Engineer: The target is a cysteine-rich CPCC domain-containing protein from Bacillaceae.

Target sequence: MNEKLFTCPCCGYKTLEERYNYETCLICKWMDDDIQEDFPDLKGGANEESLREAQKNFKEIGKCSKLLLHRESAPISQYEKDKDWKSLEQE

Starting nanobody, numbered sequentially: QLQLVESGGGLVQAGGSMRLSCAASGSISDYVMGWHRQAPGKQRELVAAISDENGAYDDSVKGRFTISRDNTKNTVYLQMNSLKVEDTAVYYCARFEYGPGRAKYWGQGTQVTVSS

Backbone model:
């Protein structure tokens, strides 16, 4: 059986069924916006926060945005962390 | 249907400055707008993008180019300073749509030529 989940650029977990189609990550609630990934300091795309801000928020509060704290997150234990993924802070 | 018209291109010496304008036939509020460029024989590349919140830049132009917008005039600008020969290209304005099938609206482009 072949499962193909793609890595969320905000949290590093493999949660996305497609890339760059505005899919919401089930863990951190980042919407998969290719422009904000290409330009990680751009705010006000599909996500209000920039990707850089969203990664810091996830590290601190478990969501890409404090405005989304009330949204239900899927359990992290159900998803694979991409071992090759690095946050923008780690790059 | 939305139309985008670029203007302001031309010939400029290296080290010089130039300002491009992009007039939209409809609203740009709530949209990400971008400036792309295409040099001869190369792929079109996004060099700057702007939301209602801020602008962001490709590393090759950061510190030299400034994207800005005037939503009341439905116009986007690209101020280009410290121009290099490598900046020679046709520059295109775009409005990015939300959802699948991004970057639906393009202008016809304006030529920028930087001579040494």
């Amino acid at each position: 059986m072949n499962e193909k989940l793609f890595t969320c650029p905000c949290c590093g977990y493999k949660t996305l069924e497609e890339r760059y189609n505005y899919e919401t990550c089930l863990i951190c609630k980042w919407m998969d916006d290719d422009i904000q990934e290409d330009f990680p300091d751009l705010k006000g795309g599909a996500n209000e926060e920039s990707l850089r801000e969203a990664q810091k928020n996830f590290k601190e509060i478990g969501k890409c945005s404090k405005l989304l704290l009330h949204r239900e997150s899927a359990p992290i234990s159900q998803y694979e962390k991409d071992k090759d993924w690095k946050s923008l802070e780690q790059e | 249907q939305l139309q985008l018209v670029e203007s302001g291109g031309g010939l400029v010496q290296a080290g010089g400055s130039m300002r491009l304008s992009c007039a939209a036939s409809g609203s740009i509020s709530d949209y990400v707008m971008g400036w792309h460029r295409q040099a001869p024989g190369k792929q079109r590349e996004l060099v700057a993008a702007i939301s209602d919140e801020n602008g962001a830049y490709d590393d090759s132009v950061k510190g030299r180019f400034t994207i800005s917008r005037d939503n009341t005039k439905n116009t986007v600008y690209l101020q280009m300073n410290s121009l290099k020969v490598e900046d020679t290209a046709v520059y295109y304005c775009a409005r990015f749509e939300y959802g699948p099938g991004r970057a639906k609206y393009w202008g016809q482009g304006t030529q920028v030529t930087v001579s040494s």

Analyst: All structures and binding outcomes here are computational predictions, not measurements.

Engineer: How does A56G, in the binder's CDR2, fare?

Analyst: It performs about the same as the parent in silico and is not kept. The alanine methyl rests against target F39 and L42, which glycine only grazes. Binder D58 also loses its contact with target F39, while binder N54 gains one with L42, so the changes may roughly cancel.

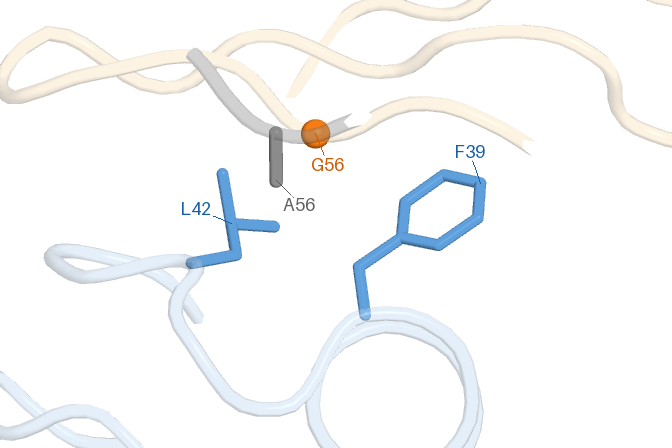
A56G beside target F39 and L42, with the old side chain in gray, the new one in orange and target residues in blue. These views use one predicted model apiece and draw its polar contacts as dashes; the text follows the consensus of the predictions, so the two can differ.

Engineer: What about E53G+N54G+A56G+R102P, spanning CDR2 and CDR3?

Analyst: This mutant underperforms badly in silico, and no reliable complex is predicted. In the parent, E53 lies against target K43 and G44, and N54 hydrogen-bonds to the target backbone at D41 and K43. Binder R102 hydrogen-bonds to target Y22 and forms salt bridges with D33 and D34. Glycine and proline cannot replace those side chains and may reshape the loops, but no single substitution can be blamed.

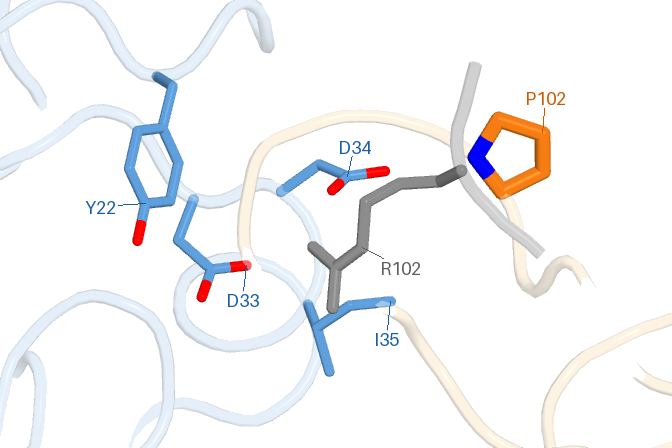
R102P with target Y22, D33, D34 and I35.

Engineer: And A49L, in CDR2?

Analyst: It underperforms the parent by a wide margin in silico. Binder A49 sits against target F39, and with leucine there the nanobody has no dependable placement. Leucine often suits an aromatic neighbor, so the likely problem is a lack of room.

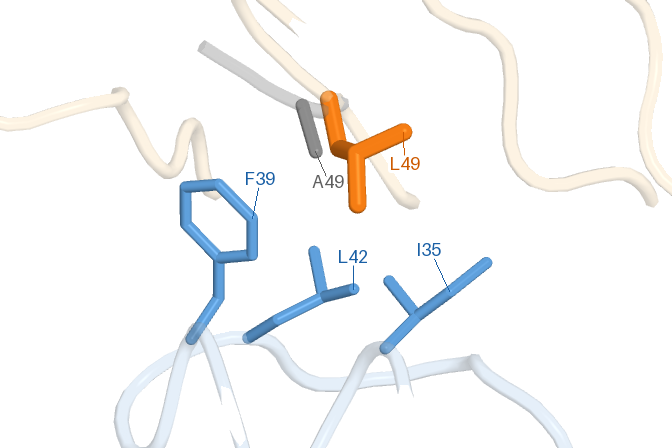
A49L with target I35, F39 and L42.

Engineer: What does F96Y do in CDR3?

Analyst: It outperforms in silico and becomes the new parent. Both rings lean on target I35, so tyrosine preserves the hydrophobic contact while adding a hydroxyl. No new partner appears for that hydroxyl, and the contacts leave the gain unexplained.

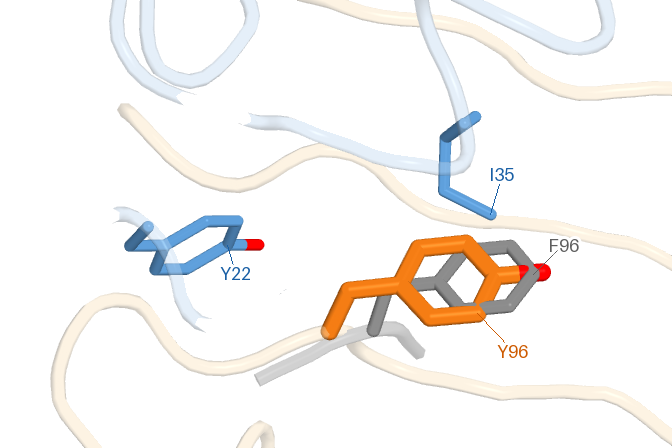
F96Y with target Y22 and I35.

Engineer: On that background, how does G55T+A56G+Y98W+K104R do?

Analyst: The mutant outperforms the parent in silico, and all four substitutions carry forward. In CDR3, binder K104 only brushes target D34, whereas R104 forms a salt bridge with it and hydrogen-bonds to target Y22, as arginine's broad charged group allows. Binder R102 meanwhile lets go of Y22. Binder W98 covers target Y22, G45 and A46, as the tyrosine does.

In CDR2, T55 and G56 make only glancing contact. Binder L46 gains target D38, binder N54 gains L42, and binder D58 loses F39. R104 is a plausible contributor, but this mutant cannot separate the four.

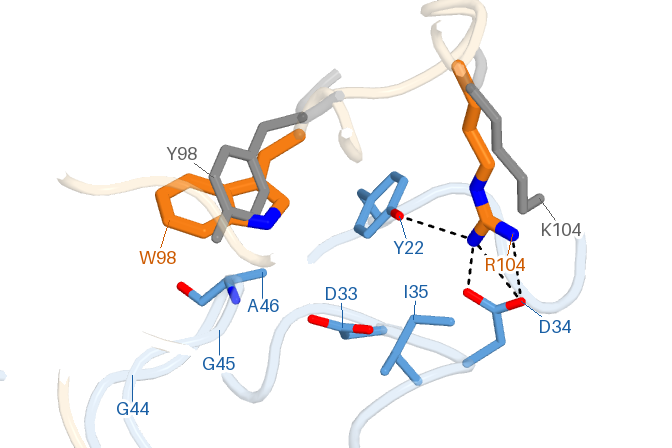
Y98W+K104R with target residues including Y22, D34, G45 and A46.

Engineer: What happens with E53N, in CDR2?

Analyst: In silico, it underperforms the parent. Binder E53 lies along target K43, while asparagine makes no lasting contact with the target. Losing that support beside the target loop may account for the drop.

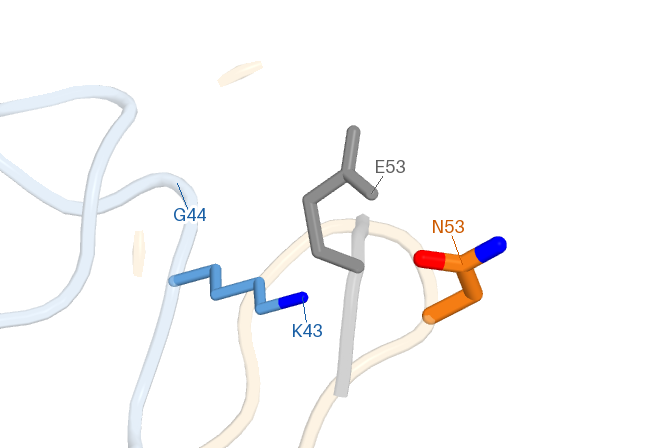
E53N with target K43 and G44.

Engineer: How about V32T+D58S+E97H+W98R, across all three CDRs?

Analyst: It underperforms severely in silico, with no trustworthy bound arrangement. Binder V32, D58 and E97 hardly reach the target in the parent, but W98 spreads over target Y22, G45 and A46. Trading that flat ring for a flexible, charged chain is a reasonable suspect, although the other substitutions could matter too.

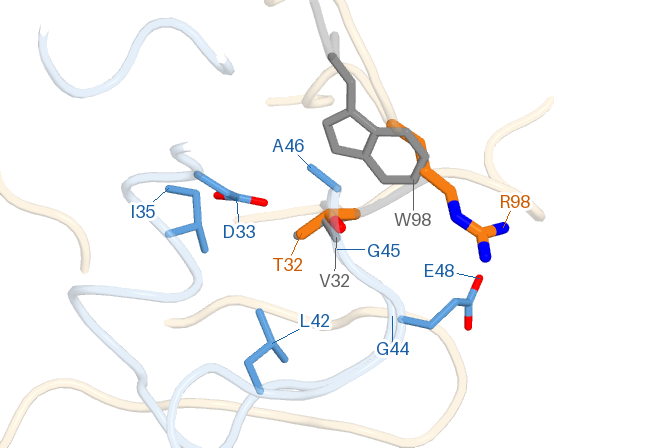
W98R and V32T, laid onto the parent's pose, with target residues including I35, L42, G45 and A46.

Engineer: And V32L alone, in CDR1?

Analyst: It comes out level with the parent in silico, so valine stays. Valine skims target I35, L42, G44 and G45, and the longer leucine settles against I35, L42 and G45. Closer contact here brings no clear predicted benefit.

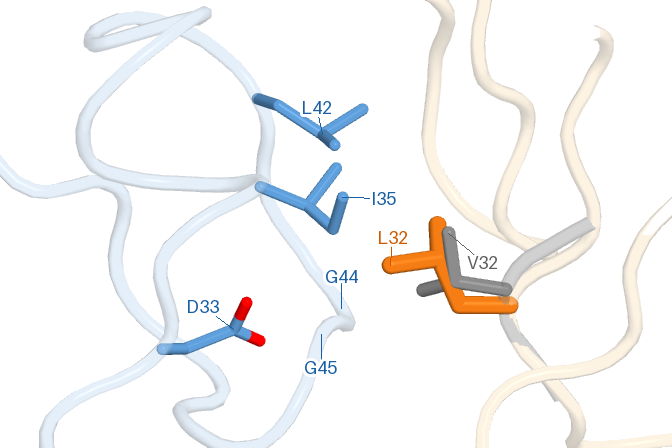
V32L with target D33, I35, L42, G44 and G45.

Engineer: What is the result for R104L, in CDR3?

Analyst: The mutant underperforms in silico. Leucine can supply neither the salt bridge to target D34 nor the hydrogen bond to target Y22, and it finds no stable contact of its own. Binder G101 also loses its backbone hydrogen bond to target N21. Binder R102 moves against Y22, apparently without making up the difference.

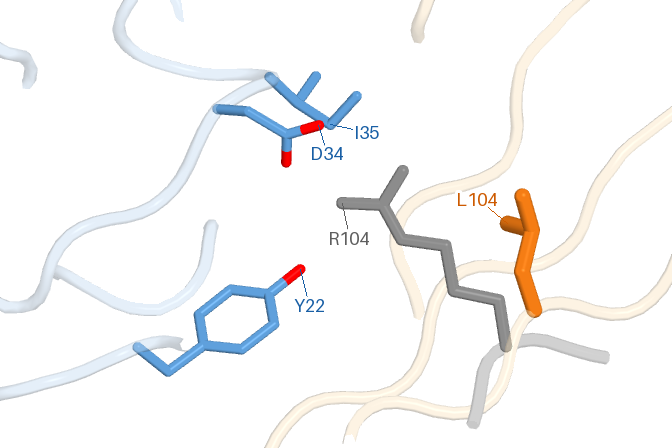
R104L with target Y22, D34 and I35.

Engineer: And R104M?

Analyst: Methionine also underperforms the parent in silico. It is long and flexible like arginine, but uncharged, and it fails to hold target D34 or Y22. Binder R102 picks up a salt bridge with D34, yet the mutant still trails. Together with leucine, this suggests that the position needs polar chemistry as well as reach.

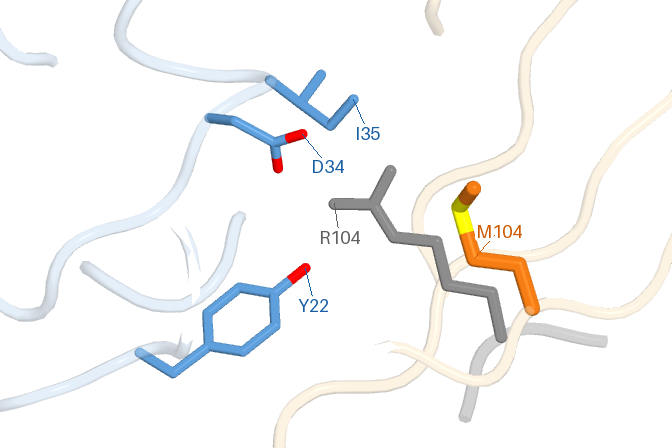
R104M with target Y22, D34 and I35.

Engineer: How does E97D, also in CDR3, compare?

Analyst: It outperforms the parent in silico and is carried forward. Either acid only grazes target Y22, and the contacts change elsewhere. Binder W98 now reaches target M31 and binder R102 rests on Y22, while binder G101 loses its backbone hydrogen bond to target N21. The shorter side chain may help indirectly by changing how CDR3 sits.

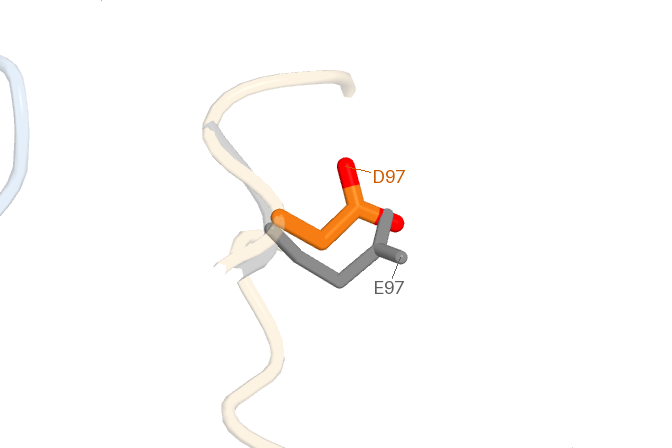
E97D, with no target residue close enough to be drawn.

Engineer: What comes of N54G+T55A+W98Y+R102P?

Analyst: It underperforms heavily in silico. Glycine at binder 54 gives up the hydrogen bonds to the target backbone at D41 and K43, while position 55 stays peripheral. Binder Y98 gains a hydrogen bond to the backbone of target G45 but loses M31. Binder P102 still touches target Y22 but lacks arginine's hydrogen bond to the N21 backbone, and binder E53 gains target G44. The losses in both loops probably outweigh the gains, though their shares are unknown.

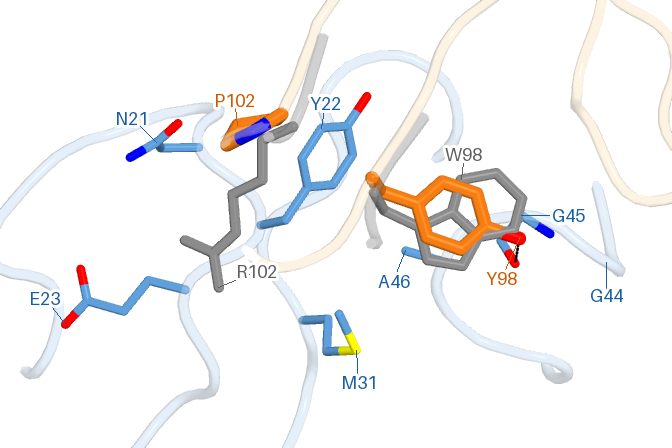
W98Y+R102P with target residues including N21, Y22, M31 and G45.

Engineer: What about N54W by itself?

Analyst: In silico it greatly underperforms, and no convincing complex emerges. Binder N54 nestles against target L42 and K43 while its small amide bonds to the backbone of D41 and K43. Tryptophan cannot reproduce that bonding pattern and is probably too bulky to approach the loop so closely.

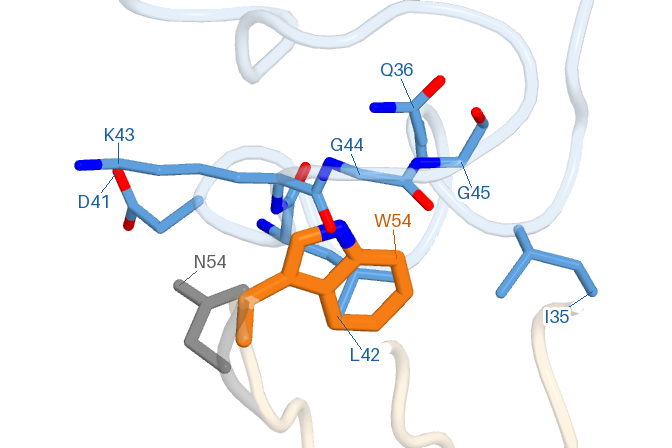
N54W, laid onto the parent's pose, with target residues including D41, L42 and K43.

Engineer: And S51Y, in the same loop?

Analyst: That mutant underperforms sharply in silico. Binder S51 hydrogen-bonds to the backbone of target K43 and touches G44, whereas tyrosine keeps only the G44 contact. Its neighbors suffer too: binder E53 loses target K43, and binder N54 loses L42 and its bond to the D41 backbone. The large ring seems to pry CDR2 away from the target.

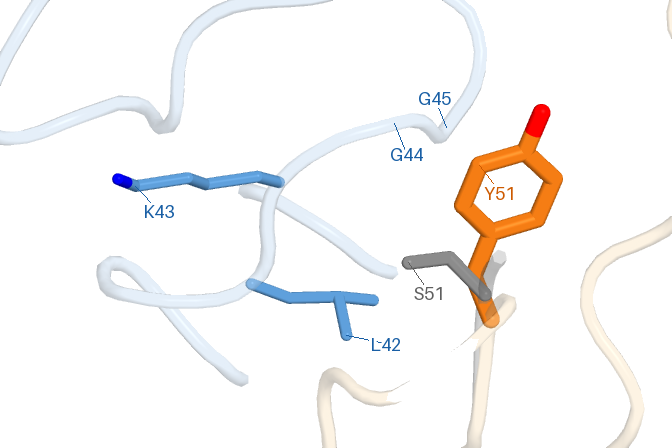
S51Y with target L42, K43, G44 and G45.

Engineer: How does V32Y do in CDR1?

Analyst: It underperforms the parent by a large margin in silico. Yet tyrosine, unlike the loosely fitting valine, hydrogen-bonds to target Y22 and D33 and presses against D33, I35, L42 and G45. Those contacts do not explain the loss. Since leucine is tolerated, the rigid ring or the burial of polar groups may carry a cost.

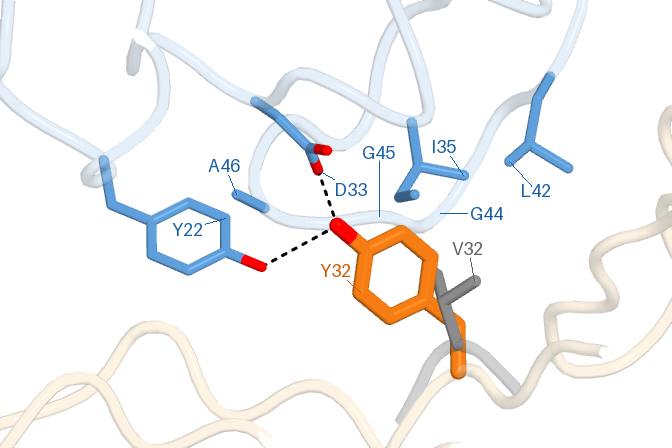
V32Y with target residues including Y22, D33, I35, L42 and G45.

Engineer: What does G56W do in CDR2?

Analyst: The mutant strongly underperforms in silico and cannot be placed on the target with confidence. Binder G56 sits just within reach of target F39 and L42. Alanine and glycine behave alike in the starting design, so the space probably accepts a methyl group but not an indole ring.

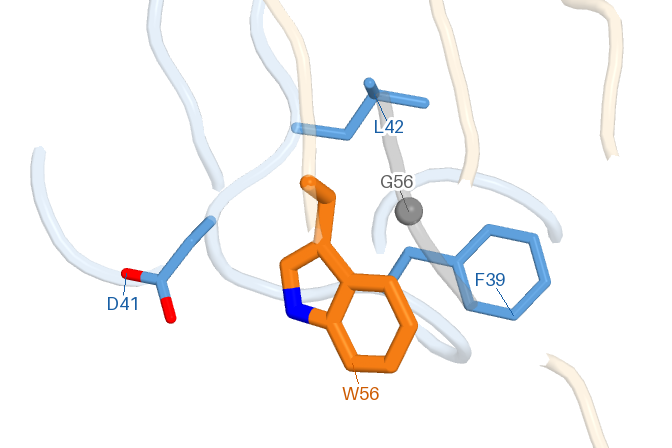
G56W with target F39, D41 and L42.

Engineer: And E53T?

Analyst: It roughly matches the parent in silico, and glutamate stays. Threonine keeps the contact with target K43 that asparagine loses. This suggests that touching K43 matters more at binder position 53 than carrying a negative charge.

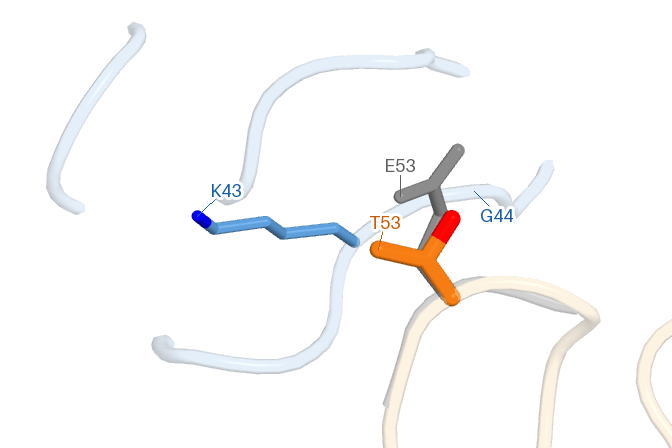
E53T with target K43 and G44.

Engineer: Which design is best overall?

Analyst: It is the one carrying G55T+A56G+F96Y+E97D+Y98W+K104R, which far outperforms the starting nanobody in silico and has a confidently predicted interface.

Final sequence: QLQLVESGGGLVQAGGSMRLSCAASGSISDYVMGWHRQAPGKQRELVAAISDENTGYDDSVKGRFTISRDNTKNTVYLQMNSLKVEDTAVYYCARYDWGPGRARYWGQGTQVTVSS

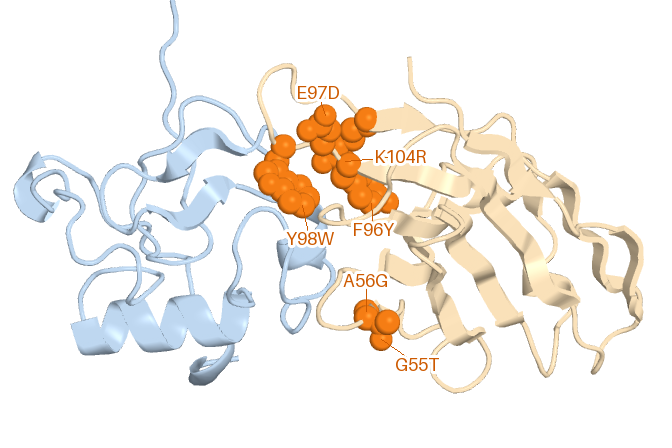
The final complex, with the target in pale blue, the binder in pale orange and the side chains that differ from the start as orange spheres.

Engineer: What does this target want from a binder?

Analyst: The predictions favor a compact CDR2 against the target loop from F39 to G44. Small polar side chains, binder S51 and N54, bond to its backbone, and glutamate or threonine at binder 53 keeps contact with target K43. Binder framework L46 and CDR3 Y96 cover I35 in the target's helix.

In CDR3, they favor a broad aromatic at 98 over target Y22, M31, G45 and A46, and arginine at 104 for target D34 and Y22. Aspartate does better than glutamate at binder 97, probably indirectly. Binder R102 holds target N21 and Y22, though neither its contribution nor that of binder W98 is isolated.

They disfavor bulky side chains at binder 49, 51, 54 and 56, tyrosine at 32, hydrophobic replacements at 104, and combinations that strip out binder N54 and R102 together.